Mutating an antibody Fv against a bacterial RidA family protein

The target is a bacterial RidA family protein, possibly a single domain of it. Its site spans helices and adjoining loops, mixing charged and hydrophobic side chains.

Target sequence: MAKRKSIHIEGMEHGAPIPNGVVVGNMIFSSAISGKDVKTGVLSDDPVEQAQAMFHNLRLFMEKAGGTPDNIAHMKVYLKDEKYRDAVNKLWLEMFPDEHDRPARHALKVELRGKVLFQIEVVAVL

Starting Fv: VH: QVQLVQSGAEVKKPGASVKVSCKASGYTFDYYNMHWVRQAPGQGLEWMGRIVFFDGYTKYAPRLQDRVTMTRDTSTSTVYMELSSLRSEDTAVYYCARSIALTLDYWGQGTTVTVSS VL: DVVMTQSPLSLPVTLGQPASISCKSSQSYLSTYGGNNINWFQQRPGQSPRRLIYWGSKLASGVPDRFSGSGSGTDFTLKISRVEAEDVGVYYCMQEPPTSSTFGQGTRLEIK

Predicted starting complex, target first:
């Protein structure tokens, strides 16, 4: 069994004792990825800006894990409210423009803490 | 505040190249993409291409892809558009425009490029 | 590829009256985008373009609510409920397709 390698990214630290994600063999698993700006630590109140920062953080995570967004097989989306789905969808379409080459995706409405409007988690295969 | 400040007007001869700069400020530029759009005198807007700031990936309009190059300098928050083998029909105002979530929300002031013999 | 066609190309309007501008795409991107991704821009004489509407119907910050956008599939509309003198300019629709961005030809709005 391949040994788990934890991924830690400066500026994306969790408040909980967890890594940003792990690599096990050719599999990549993320923890929650939010729209916190990695340089300033600020979480924008604007859903579009928060979504853009979240997808930027996803790109950064994939890079640090040794892959690209093209390796993403599945994304789970957690929405504070259904009205925020549209902002997430626009960034999703920007990242995955080919309708025949998109990851699987499932979205759930859940309670999220503070100013977090949405979070994502991904599973990727190198 | 978000600002996109472009380099000054240029006069070029046919066959030369021009390189226009667009300096961004007031936001985290790594999160956004930049488009270039030109407008010939009395004409409409023509999309030229875009660059992703994060990794420098580019996509160009098919009519221009053999002559246009877009680059970015992450240390100076600046995007460049270079158009080579200039022709008189390349005379236009060249705009940079910031992209977010499939929309262009801020535009530069424009750079006039005149191609004349 | 995709052609964005605006009508009318010239739109003289009496102050205080409504105006409507049509934008049609040569293909539907509904399945690609799952919704309306039309942008509308205004270019006043001698100025850079500015965004009015994004995602088909969302009003950009600082834009008066007399502007509205609608439509789906291949047919999109920009409306001005009451034209004011400051609305003089050229209006462009644009949609970012997966491979390239295209603008409509523009609609010149003038006061009669």

Every structure and binding effect here comes from computation, not experiment. Binder residues are marked VH or VL, and unmarked residues belong to the target. Numbering is sequential along each chain, not by an antibody scheme. Each variant is compared with the parent sequence, the best design so far.

Is VH Asp30Gln a gain, a loss or neutral for binding?

Result: A large predicted loss. VH Asp30, in CDR-H1, forms a salt bridge with Lys39, which neutral glutamine cannot do. The variant has no reliable modelled pose, so the importance of that charge is an inference.

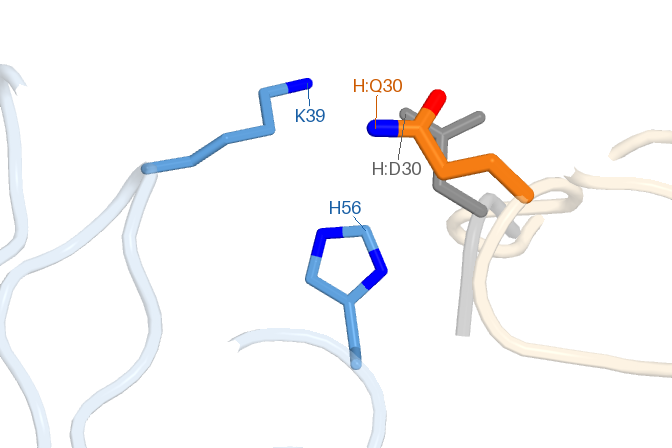
VH Asp30Gln near Lys39 and His56, with the old side chain gray, the new one orange and target residues blue. These views use one predicted model apiece and draw its polar contacts as dashes; the text goes by what most predictions agree on, which may be fewer bonds.

Does VL Ser31Tyr affect binding?

Result: It doesn't appear to in the prediction. In CDR-L1, serine grazes Arg102, whereas tyrosine rests against Glu99. The new contact seems to add little, and the parent sequence stays.

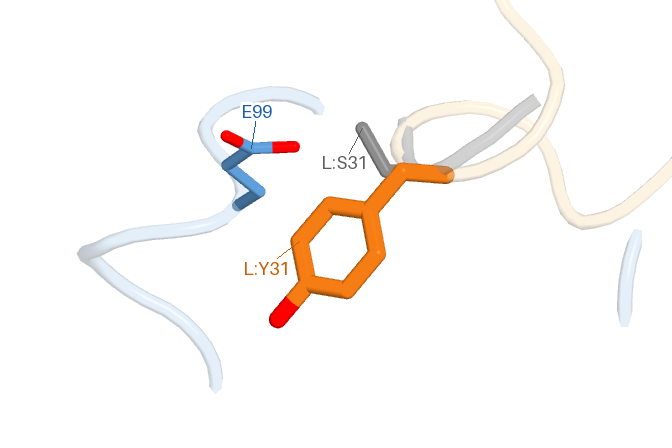
VL Ser31Tyr beside Glu99.

What is the effect of VL Trp55Met?

Result: Negative, and strongly so in the model. The CDR-L2 tryptophan lies against Val48, Asp86, Ala87 and Lys90. The variant cannot be placed confidently, perhaps because thin, flexible methionine cannot cover the same surface as a broad ring.

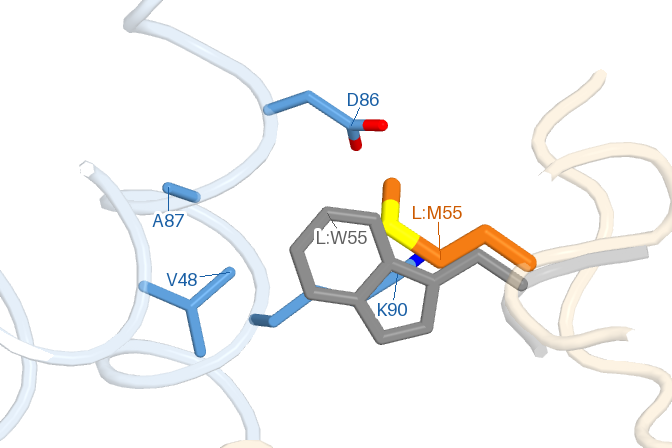
VL Trp55Met overlaid on the parent pose, with Val48, Asp86, Ala87 and Lys90.

How would you label VH Tyr31Trp/Tyr32Thr: gain, loss or neutral?

Result: A large computed loss. VH Tyr31 packs against Asp37, Gln52, Ala53 and His56 and hydrogen-bonds to the Val38 backbone, while VH Tyr32 brushes Glu49 and Gln52. No dependable pose emerges, and neither mutation can be blamed alone.

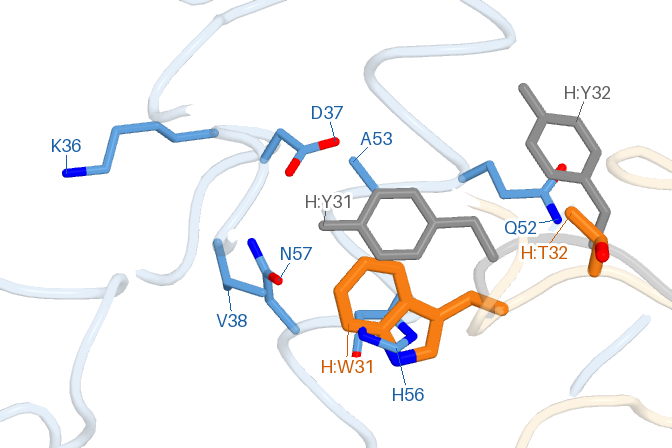
VH Tyr31Trp/Tyr32Thr overlaid on the parent pose, near Asp37, Val38, Gln52, Ala53 and His56.

Does VH Tyr31Met/VL Ser31Asp change binding?

Result: It seems to: predicted binding improves. Methionine loses the Val38 hydrogen bond but retains contact with Asp37, Ala53 and His56, and its backbone still bonds to Gln52. VL Asp31 meets Leu93, and the VH Ala101 backbone gains a hydrogen bond to Gln52, which may help. Both mutations carry forward.

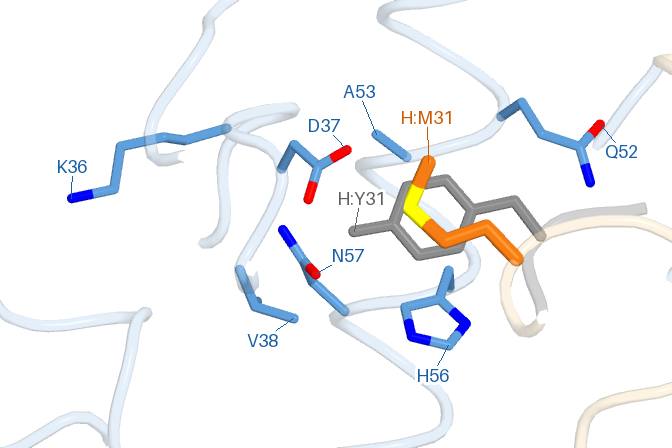
VH Tyr31Met near Asp37, Val38, Gln52, Ala53 and His56.

What is the effect of VH Thr28Ile/Ile100Asn?

Result: Strongly negative, as modelled. VH Thr28 hydrogen-bonds to Asp37, and VH Ile100 in CDR-H3 sits against Val48, Glu49 and Gln52. The variant finds no convincing pose, which could reflect the missing hydroxyl, the lost hydrophobic packing or both.

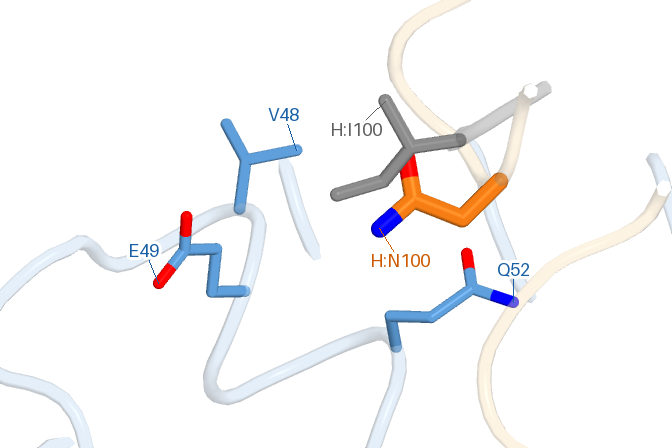
VH Ile100Asn overlaid on the parent pose, with Val48, Glu49 and Gln52.

Is VH Val52Asp/VL Asn37Asp a gain, a loss or neutral?

Result: A predicted gain. VL Asn37 hardly reaches Lys90, but aspartate forms a salt bridge with it, and VL Glu96 now does too. VH position 52 makes no lasting contact before or after. Charge pairing at Lys90 plausibly outweighs some contacts lost elsewhere, though neither mutation is tested alone. Both join the parent sequence.

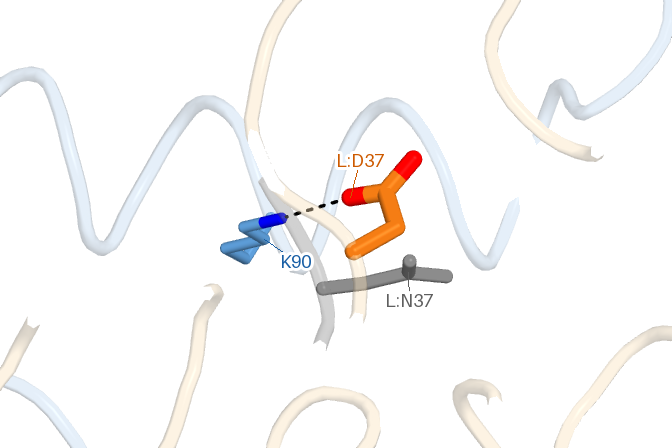
VL Asn37Asp beside Lys90.

Does VL Pro98Val affect binding?

Result: Apparently so: computed binding improves. In the parent sequence, this CDR-L3 proline has no consistent contact. Valine settles against the target's Pro97, as does neighboring VL Thr99, suggesting a better nonpolar fit. The mutation is kept.

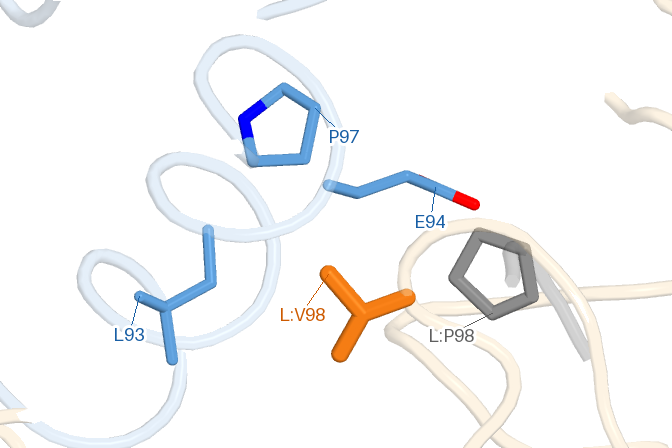
VL Pro98Val with Leu93, Glu94 and Pro97.

What does VH Asn33Lys/VL Gly35Ile do for binding?

Result: Positive, by prediction. Lysine turns a faint contact with Glu94 into a salt bridge, and VH Asp52 and VH Asp55 both gain bridges to Arg59. VL position 35 merely shifts from grazing Leu93 to grazing Lys90. The charge pairs seem the likelier explanation, and both mutations carry forward.

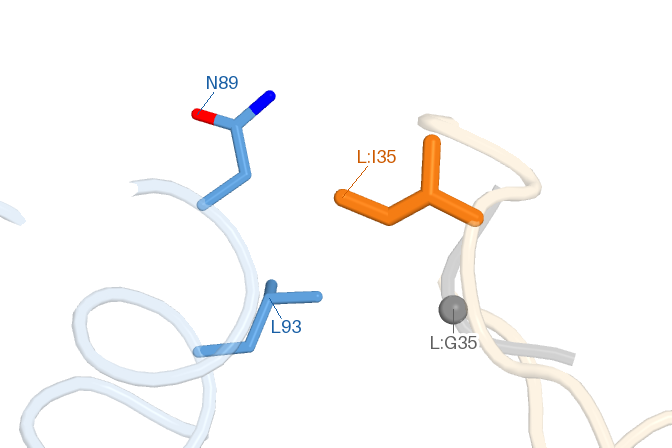
VL Gly35Ile near Asn89 and Leu93.

Gain, loss or neutral: which describes VH Ala101Tyr/VL Val98Ile?

Result: A large modelled loss. Tyrosine reaches Lys90, Leu91 and Glu94, but alanine's backbone bond to Gln52 disappears and VH Leu102 leaves Glu94. VL Ile98 only skims Pro97. Extra bulk at either position may disturb the fit.

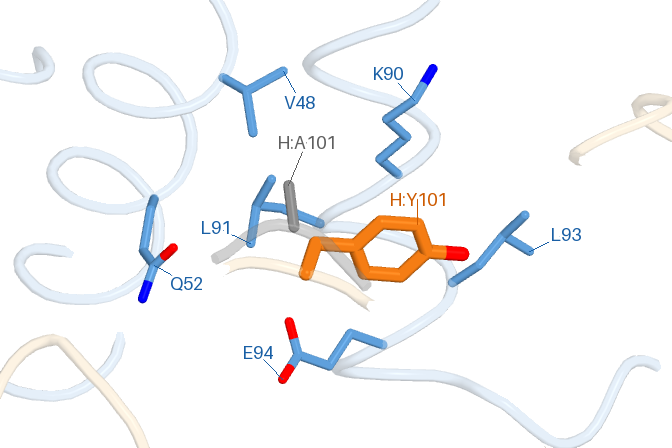
VH Ala101Tyr near Gln52, Lys90, Leu91 and Glu94.

Does VH Asp30Trp/Ser99Arg alter binding?

Result: It seems to: predicted binding weakens. Tryptophan lies against Val38, Lys39 and His56 but gives up the Lys39 salt bridge. Arginine pairs with Glu94, which serine only brushes, while VL Glu96 loses its bridge to Lys90. The new contacts apparently fail to repay those losses.

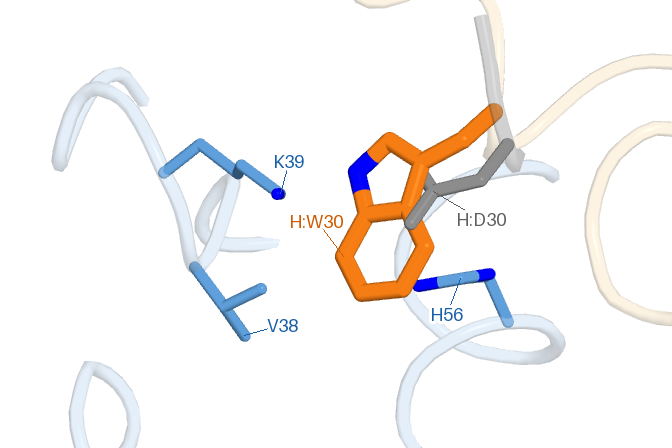
VH Asp30Trp with Val38, Lys39 and His56.

What is the effect of VH Leu102Phe/VL Thr32Val?

Result: Negative, as computed. Phenylalanine keeps leucine's contacts with Lys90 and Glu94 and adds Leu93. Valine, however, lacks threonine's hydroxyl, and the hydrogen bonds to Glu99 vanish. The links from VH Ala101 to Gln52 and VL Glu96 to Lys90 also break, so lost polar contacts may outweigh added packing.

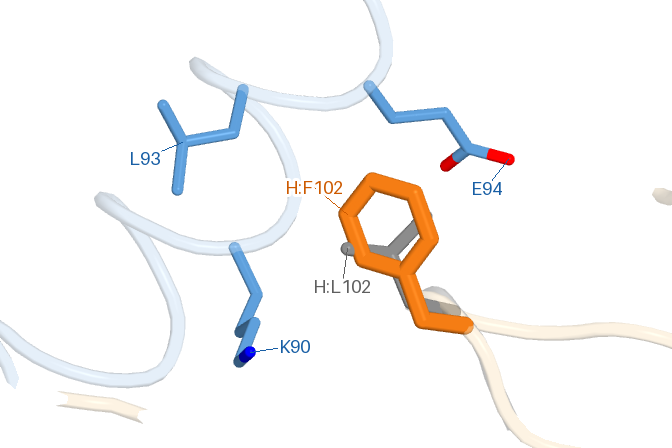
VH Leu102Phe with Lys90, Leu93 and Glu94.

Is VH Lys33Ser/VL Tyr54Met a gain, a loss or neutral?

Result: A large predicted loss. Serine drops the Glu94 salt bridge, and the bridges to Arg59 go too. The VL framework mutation removes only a glancing contact with Val48. This suggests, without isolating it, that VH Lys33 supports a wider charge network.

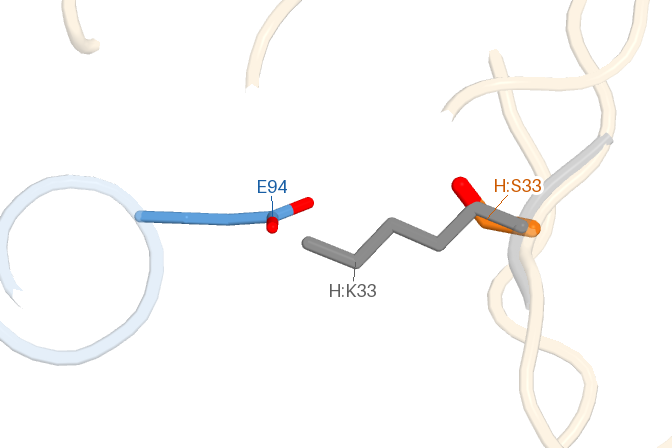
VH Lys33Ser beside Glu94.

Does VH Met31His/Phe54Trp affect binding?

Result: It appears to: modelled binding weakens. Histidine keeps methionine's contacts and adds Asp37. Tryptophan keeps phenylalanine's packing against His56, Arg59 and Leu60 and adds a hydrogen bond to Glu63. Although VH Thr28 leaves Lys39, the contacts do not readily explain the decline.

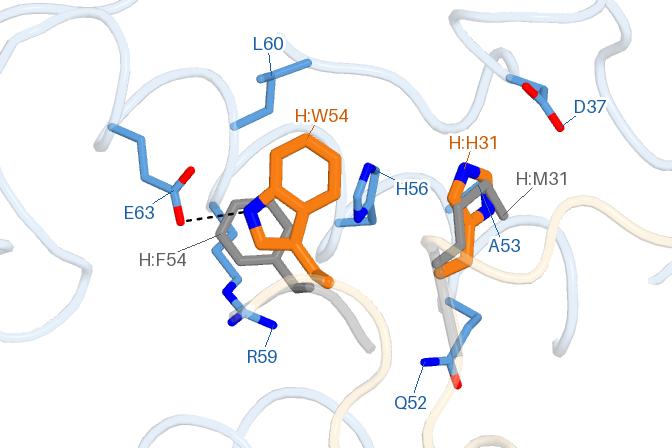
VH Met31His/Phe54Trp near Asp37, Gln52, His56, Arg59, Leu60 and Glu63.

What effect does VH Ala101Val/VL Glu96Trp have?

Result: Strongly negative in the prediction. Valine touches Val48, Lys90 and Leu91 but loses the backbone bond to Gln52. Tryptophan forfeits glutamate's salt bridge with Lys90 and finds no stable partner. Either loss could be responsible.

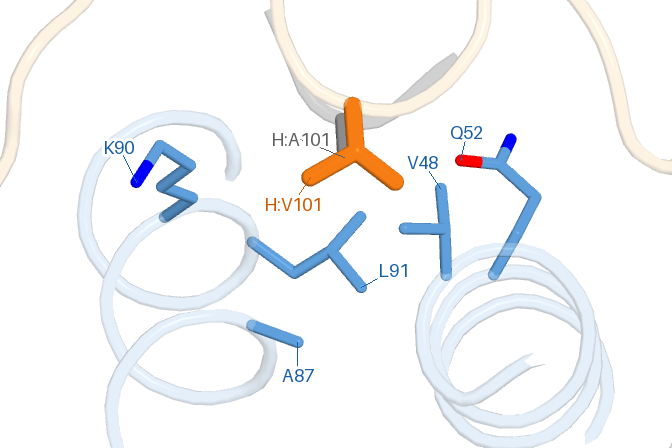
VH Ala101Val near Val48, Gln52, Lys90 and Leu91.

Would you call VH Tyr32Asn/VL Asp37Tyr a gain, a loss or neutral?

Result: A large computed loss. The smaller asparagine scarcely reaches Gln52, where VH Tyr32 packs. VL Tyr37 touches Leu93 instead of pairing with Lys90, and the VL Glu96 bridge also breaks. Stripping Lys90 of these acidic partners probably contributes.

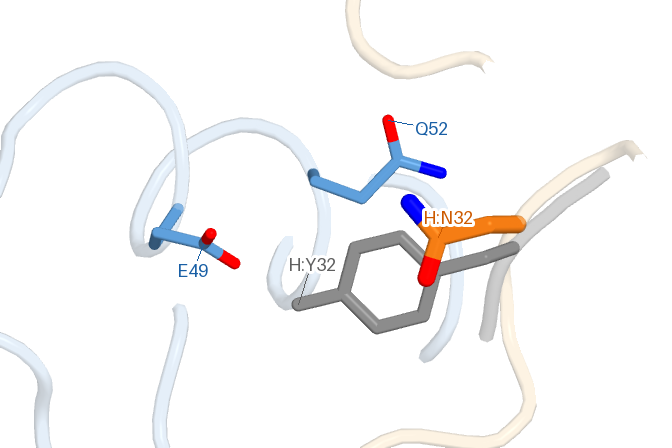
VH Tyr32Asn with Glu49 and Gln52.

Does VH Ala101Leu/Leu102Asp change binding?

Result: It seems to: predicted binding weakens sharply, with no trustworthy pose. Leucine may crowd the spot where alanine's backbone bonds to Gln52. Aspartate replaces a leucine resting against Lys90 and Glu94, and may be repelled by that glutamate.

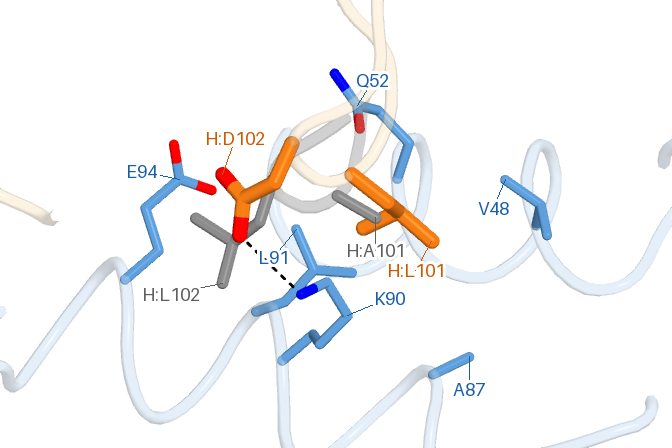
VH Ala101Leu/Leu102Asp overlaid on the parent pose, near Gln52, Lys90, Leu91 and Glu94.

The best design combines VH Tyr31Met/Asn33Lys/Val52Asp with VL Ser31Asp/Gly35Ile/Asn37Asp/Pro98Val. It is predicted to bind far better than the start, with a confidently modelled interface.

Final Fv: VH: QVQLVQSGAEVKKPGASVKVSCKASGYTFDMYKMHWVRQAPGQGLEWMGRIDFFDGYTKYAPRLQDRVTMTRDTSTSTVYMELSSLRSEDTAVYYCARSIALTLDYWGQGTTVTVSS VL: DVVMTQSPLSLPVTLGQPASISCKSSQSYLDTYGINDINWFQQRPGQSPRRLIYWGSKLASGVPDRFSGSGSGTDFTLKISRVEAEDVGVYYCMQEPVTSSTFGQGTRLEIK

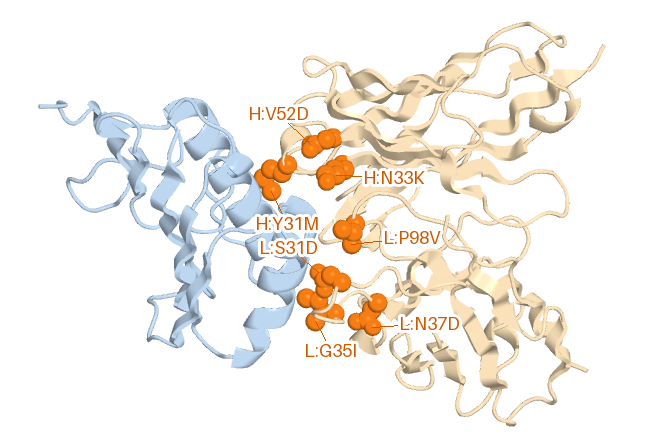
The final complex, with the target pale blue, the binder pale orange and side chains that differ from the start as orange spheres.

Against this target, the predictions favor complementary charges: VH Asp30 for Lys39, VH Asp52 and VH Asp55 for Arg59, VL Asp37 and VL Glu96 for Lys90, and VH Lys33 for Glu94. They favor nonpolar packing from aromatic VL Trp55 and VH Phe54, from VH Met31, VH Ile100 and VH Leu102 along the helices, and from VL Val98 against Pro97. The preferred design also keeps hydroxyls at VH Thr28 and VL Thr32, and a small VH Ala101 whose backbone reaches Gln52.

Although much of the evidence comes from paired mutations, the predictions argue against enlarging VH Ala101, making VH Ile100 or VH Leu102 polar, removing the ring of VL Trp55, or trading established salt bridges for bulk.